Scientist: The target is a calcium-binding protein from Actinomycetota: MHSDDDLDELIERIAVDAYGDEGYWCFLQAIENETTSPIPATLVGVPVHLTGIDFDGDERRGLVANVERDGHATTISILDIALPDPQQTTAHVIAAYQRWLGLT

The starting binder is a nanobody, numbered sequentially rather than by an antibody scheme: QVQLAESGGGLVQPGGSLRLSCSASGGSGIFNMMGWYRQAPGKQRELVASISGGWTVTTNYADSVKGRFTISRDNVEKRVYLEMNNLKPEDTAVYYCNAFQDYRMYWGQGTQVTVSS

Folding the sequences together gives this model.
Amino acid sequence: MHSDDDLDELIERIAVDAYGDEGYWCFLQAIENETTSPIPATLVGVPVHLTGIDFDGDERRGLVANVERDGHATTISILDIALPDPQQTTAHVIAAYQRWLGLT
Amino acid sequence: QVQLAESGGGLVQPGGSLRLSCSASGGSGIFNMMGWYRQAPGKQRELVASISGGWTVTTNYADSVKGRFTISRDNVEKRVYLEMNNLKPEDTAVYYCNAFQDYRMYWGQGTQVTVSS
């Protein structure tokens, strides 16, 4: 999908000099900047709409996604959803987030 | 450049209330997050409450303050507030306002809250 060098470069741009939980807020902003409306996604193969993202302070859970299907909403780790085009910018930023978690 | 200024701290008896306020100046638009952290002597700084201002507005609270503290913000005046009720001695700390914009976290100077008889 994207090389580790591409992801490392993106991490540096997003999380420059982050301290403590600041990295989570950095990646939250980066994902929100690329995602301006509800978008289609899947949760374990089930179609849902990604309607929001947030960070609730729990670093073990990390960034969370708000997803909706048929009027029912729930909140899950952002790493549990799949986007239809893994090359879209939102998916690229989520991949950088996932790599950043492995570095911390 | 963003600058933050806290006010409203002070000395209060257990069970009392305080309202903290923080004003932001500068910056290039809406803050993606505004919040309150606190640091007691000898402890690490911890999140007290946050309110996002992005795609959805979500409030988050530390477990130790849920039901007693309420965060709110005024995007027009660029202010964030913390209503603190039923204060306990363990709430004694320096409270810092913070705000997140353009991949940077900005911090205020802190305001002391002391809960003591």

Where does it sit?

Colleague: On a helical face carrying the target's Trp25, Gln29 and Glu32, extending to a loop around Thr35 and the strand from Leu50 to Asp54. Every structure and outcome here is computed, not measured. Each round alters the template, meaning the best design so far.

Scientist: Take Y103F. In CDR3, Tyr103 lies against target Ile14, Cys26, Gln29 and Ala30, hydrogen-bonding to Asn33 and, through its backbone, to Gln29. I need a binder at least as good as the template. Does this qualify?

Colleague: Yes, it roughly matches in predicted binding, though the template stays. The ring may matter more than the hydroxyl, but the pose is uncertain.

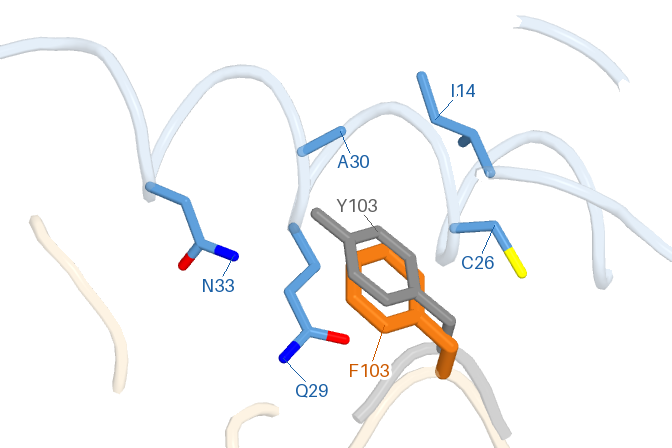
Y103F near target Ile14, Cys26, Gln29, Ala30 and Asn33, with the old side chain gray, the new one orange and target residues blue. Dashes in these pictures mark polar contacts in a single prediction; the text follows the consensus of the predictions, so the two can differ.

Scientist: Judge S52G+D102I. Ser52 in CDR2 grazes target Asp54, and Asp102 in CDR3 grazes Gln29. Does binding drop?

Colleague: Yes, it is predicted to drop. With no reliable pose and the swaps made together, the cause is unclear.

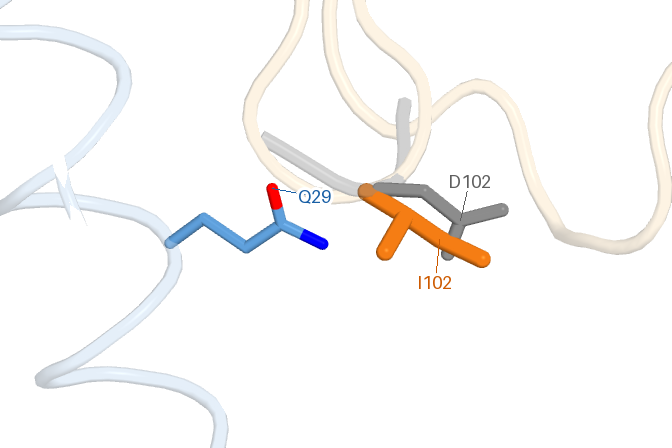
D102I near target Gln29, overlaid on the earlier design's pose.

Scientist: Phe100 in CDR3 rests on target Trp25, Cys26 and Gln29. Would F100H leave binding unaffected?

Colleague: No, predicted binding falls. The pose is doubtful, but a smaller, more polar ring probably suits this largely nonpolar patch less well.

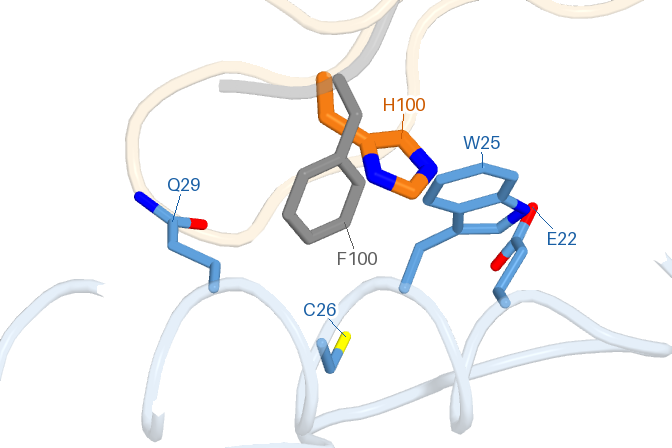
F100H near target Trp25, Cys26 and Gln29, overlaid on the earlier design's pose.

Scientist: Thr56 in CDR2 brushes target Gly52, Ile53 and Asn66, while Arg104 in CDR3 has no lasting contact. True or false: T56N+R104K changes binding very little.

Colleague: False; predicted binding improves, and this becomes the template. Asn56 hydrogen-bonds to the target's Thr51 backbone, while Lys104 makes no consistent contact. Nearby, binder Asn60 switches its hydrogen bond from the target's Phe55 backbone to Asp54. The longer amide plausibly reaches the strand better, but neither swap is isolated.

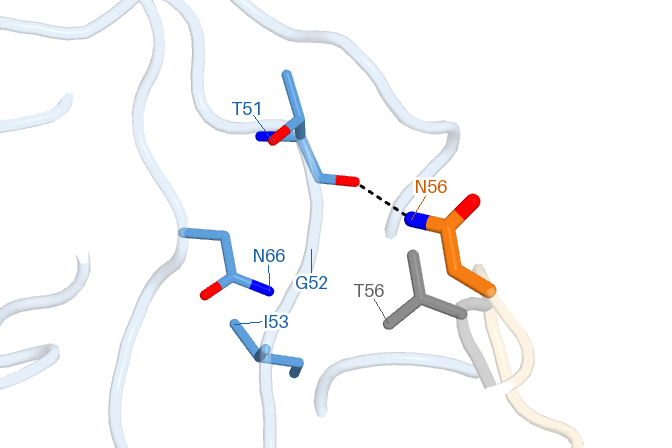
T56N near target Thr51, Gly52, Ile53 and Asn66.

Scientist: Next is N56S+D102E. Asn56 has that bond to target Thr51, and Asp102 skims Gln29. Does the variant at least equal the template?

Colleague: No, its predicted binding falls short. Ser56 loses the bond and only brushes target Asn66, while Glu102 still skims Gln29. Serine may be too short, though either swap could contribute.

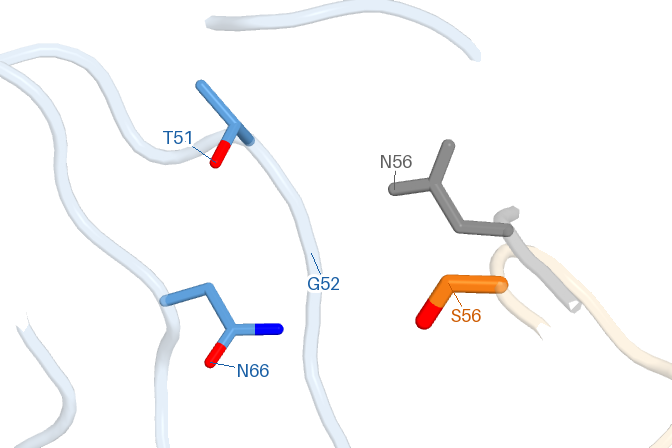
N56S near target Thr51, Gly52 and Asn66.

Scientist: Judge Y103T. Tyr103 covers target Cys26, Gln29 and Ala30 and bonds to Gln29 and Asn33. Does binding drop?

Colleague: Yes, steeply in the prediction. No dependable pose emerges, but threonine is presumably too small to cover the helix as a ring does.

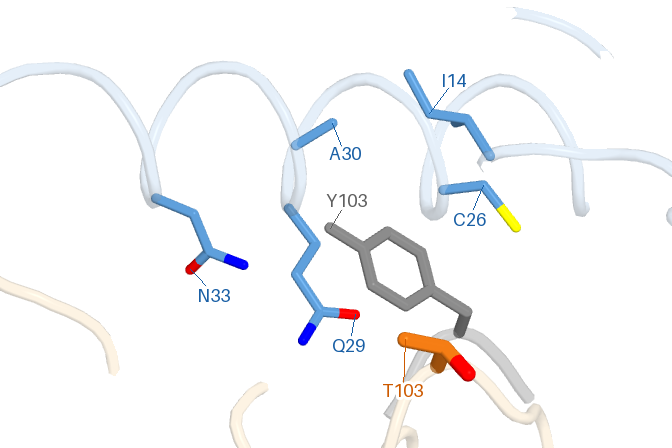
Y103T near target Cys26, Gln29, Ala30 and Asn33, overlaid on the earlier design's pose.

Scientist: Ser52 now has no persistent contact. Is it true that S52K would leave binding unaffected?

Colleague: No, predicted binding rises sharply, giving a new template. Lys52 lies along target Trp25, Leu28 and Asp54, forms a salt bridge with Glu32 and hydrogen-bonds to the Ile53 backbone. Its long carbon chain likely fills a gap between helix and strand while its positive tip complements the acidic surroundings.

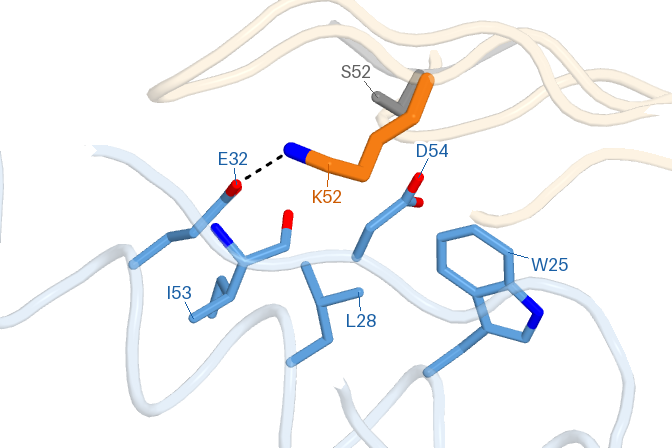
S52K near target Trp25, Leu28, Glu32, Ile53 and Asp54.

Scientist: Met33 in CDR1 leans on target Trp25, and Lys104 just reaches Glu22. True or false: M33F+K104R changes binding very little.

Colleague: False; predicted binding deteriorates badly. Phe33 still meets target Trp25, and Arg104 has no stable contact. A rigid ring might fit worse than flexible methionine, but the contacts don't explain so large a loss or separate the swaps.

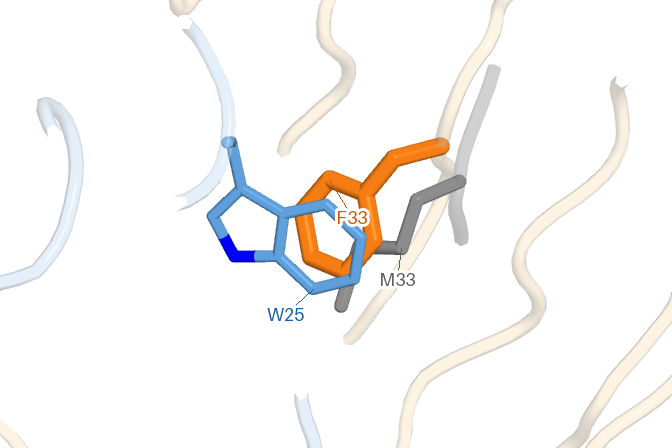
M33F beside target Trp25.

Scientist: What about Y103Q, replacing the tyrosine that sits over target Cys26, Gln29 and Ala30 and bonds to Asn33? Does it bind at least as well as the template?

Colleague: No, it is predicted to bind less well. Gln103 instead hydrogen-bonds to the backbone of target Arg13 and Ile14, which apparently cannot make up for the ring's hold on the helix.

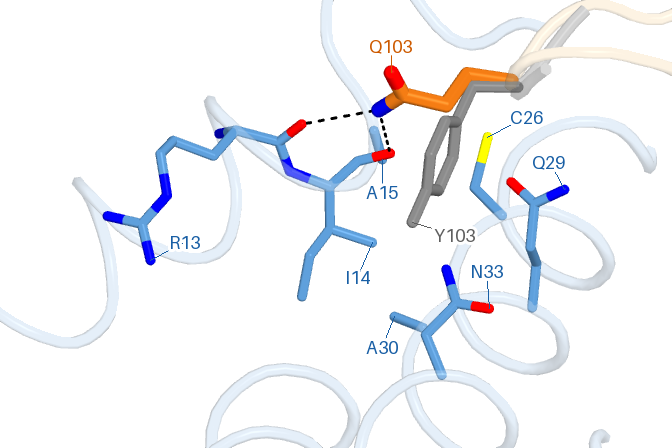
Y103Q near target Arg13, Ile14, Cys26, Gln29 and Asn33.

Scientist: Judge W55L. Trp55 in CDR2 spreads over target Glu32, Thr35, Ser37 and Leu50 through Ile53, its backbone bonding to Glu32. Does binding drop?

Colleague: Yes, a drop is predicted. Leu55 finds no lasting contact, and binder Lys52 loses its hold on target Trp25 and Ile53. Leucine probably offers neither the breadth nor the polar groups to engage this surface.

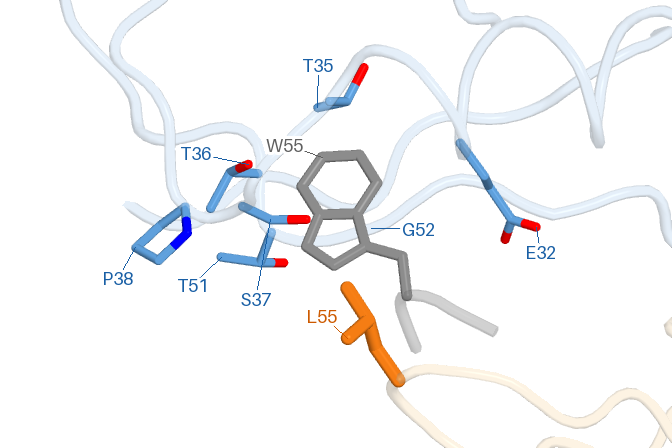
W55L near target Glu32, Thr35, Ser37, Thr51 and Gly52.

Scientist: Asn32 in CDR1 now only grazes target Gln29. Would binding be unaffected by N32L?

Colleague: No, it is expected to rise, and this becomes the template. Leu32 settles against target Trp25 and Gln29, likely burying more of the tryptophan's nonpolar surface.

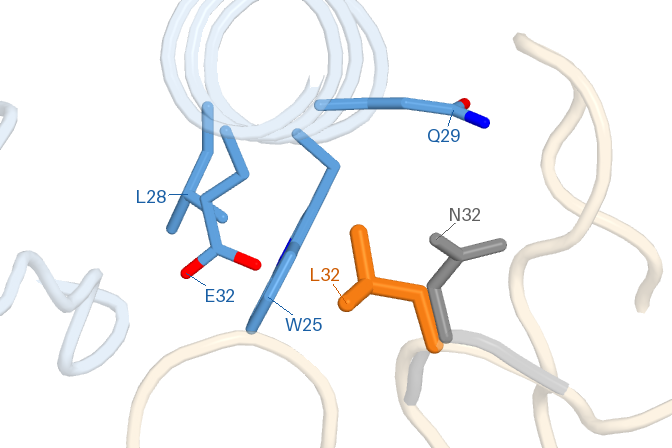
N32L near target Trp25, Leu28, Gln29 and Glu32.

Scientist: Met105 in CDR3 contacts target Glu22 and Trp25, with a backbone hydrogen bond to Glu22. True or false: M105F changes binding very little.

Colleague: False; modelled binding weakens. Phe105 touches the same residues but loses the hydrogen bond. The stiffer ring may hold the backbone away from target Glu22.

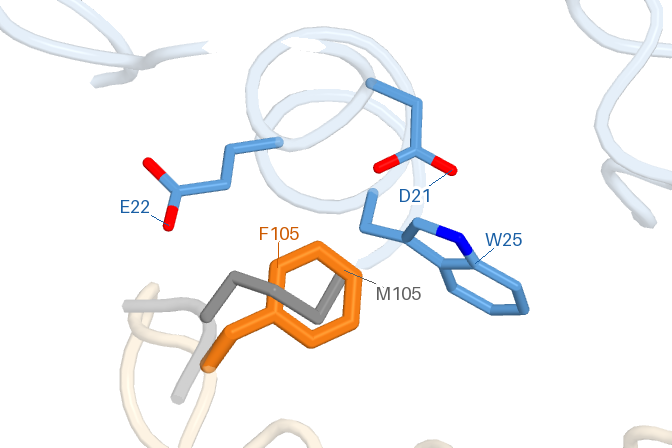
M105F near target Asp21, Glu22 and Trp25.

Scientist: Gly54 in CDR2 makes slight contact with target Glu32. Does G54S match or beat the template?

Colleague: No, predicted binding falls far short. Ser54 hydrogen-bonds to target Glu32, but binder Trp55 loses its own backbone bond there, and Leu32 and Lys52 both leave the target's Trp25. The loop may depend on glycine's small size or backbone freedom.

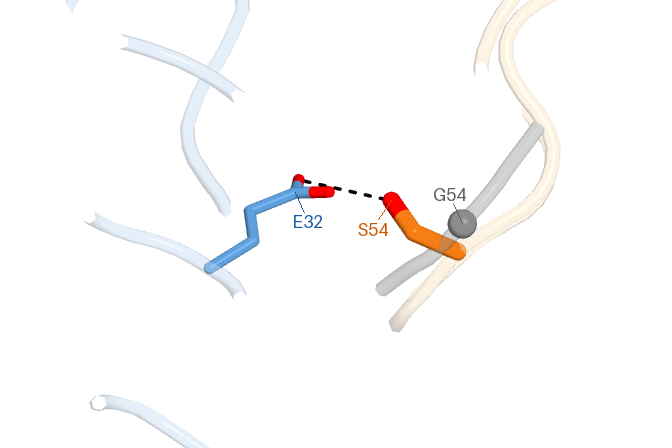
G54S beside target Glu32.

Scientist: Judge L32I+Y103I. Leu32 rests on target Trp25 and Gln29, while Tyr103 spans Ile14, Cys26, Gln29 and Ala30 and bonds to Asn33. Does binding drop?

Colleague: Yes, the predicted drop is large. Ile32 keeps target Gln29 but loses Trp25, and Ile103 meets only Val16 and Cys26, without hydrogen bonds. Shape seems to matter beyond hydrophobicity, though the blame can't be divided.

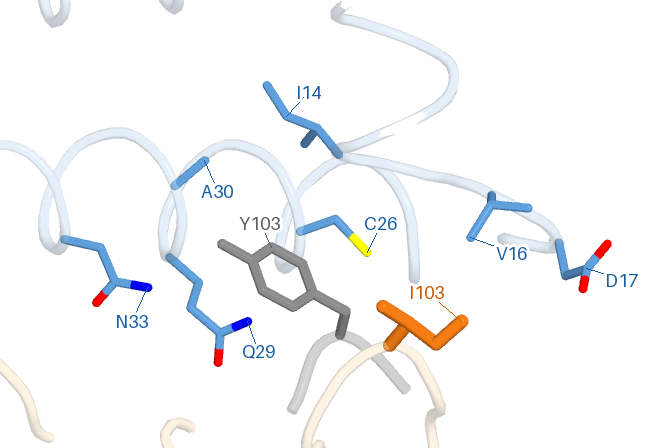
Y103I near target Ile14, Val16, Cys26, Gln29 and Asn33.

Scientist: Is it true that F100T, replacing the ring on target Trp25, Cys26 and Gln29, would leave binding unaffected?

Colleague: No, computed binding falls heavily. Thr100 scarcely reaches target Trp25 and Gln29, and binder Leu32 also loses Trp25. Together with the histidine result, this suggests the spot needs a large nonpolar side chain.

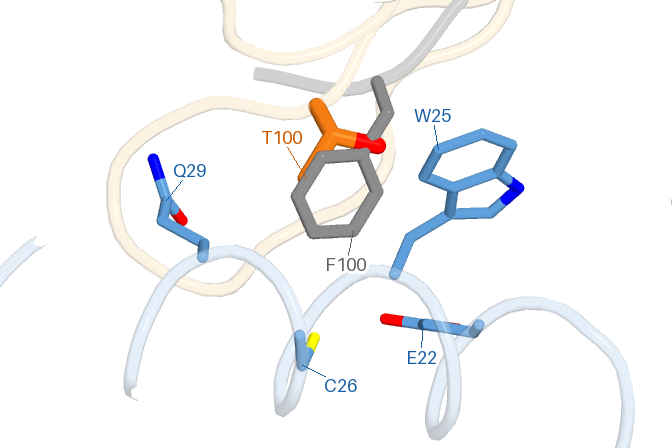
F100T near target Trp25, Cys26 and Gln29.

Scientist: Trp55 covers target Glu32, Thr35, Ser37 and Leu50 through Gly52, its backbone bonding to Glu32. True or false: W55Q changes binding very little.

Colleague: True, as predicted, and the template stays. Gln55 keeps that backbone bond and adds hydrogen bonds to the backbone of target Glu32, Thr35 and Ser37, and to the Ser37 side chain. These seem to replace the ring's packing in a way leucine cannot.

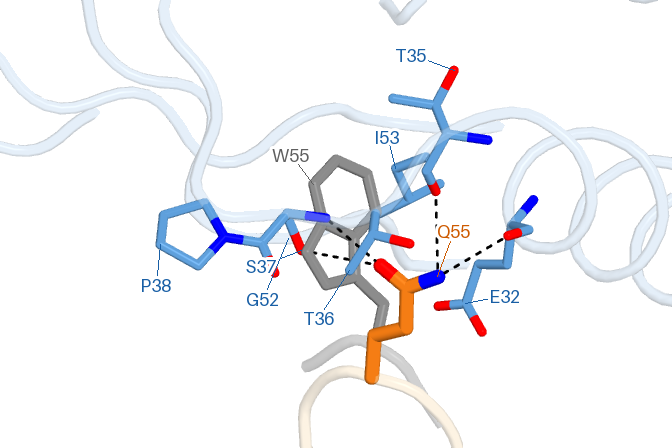
W55Q near target Glu32, Thr35, Thr36 and Ser37.

Scientist: Which design is best overall?

Colleague: The one carrying N32L+S52K+T56N+R104K, predicted to bind far better than the start, with a confidently modelled interface: QVQLAESGGGLVQPGGSLRLSCSASGGSGIFLMMGWYRQAPGKQRELVASIKGGWNVTTNYADSVKGRFTISRDNVEKRVYLEMNNLKPEDTAVYYCNAFQDYKMYWGQGTQVTVSS

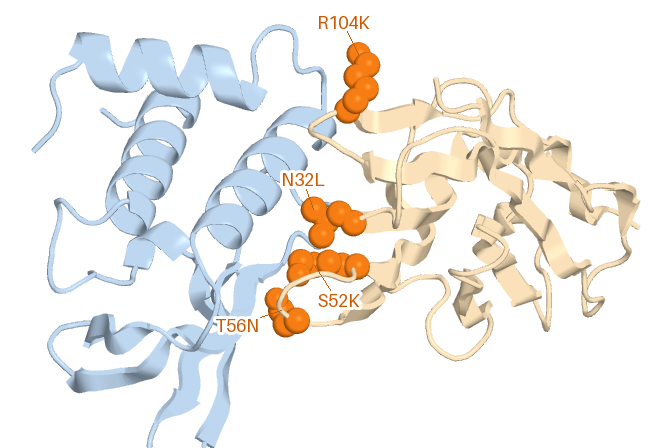
The final complex, with the target pale blue, the binder pale orange and side chains that differ from the start as orange spheres.

Scientist: So what does this target want from a binder?

Colleague: The predictions favor a nonpolar cluster around the target's Trp25, built from binder Leu32, Met33, Phe100 and Met105, with tyrosine or possibly phenylalanine at binder position 103 covering the helix beside it. They strongly favor Lys52, reaching between helix and strand to pair with target Glu32.

In the same loop, they favor glycine at 54, and at 55 either tryptophan for broad packing or glutamine for hydrogen bonds. Along the target's strand, binder Asn56 bonds to the backbone, at Ile53 in the final model, while Thr58 and Asn60 engage target Asp54. Asn56 and Lys104 arrive together, so their separate worth is unknown.

The predictions disfavor smaller or more polar replacements at binder position 100, nonaromatic ones at 103, serine at 54, leucine at 55 and phenylalanine at 105, and less certainly at 33. A new hydrogen bond seems a poor trade when it costs the packing around the target's Trp25.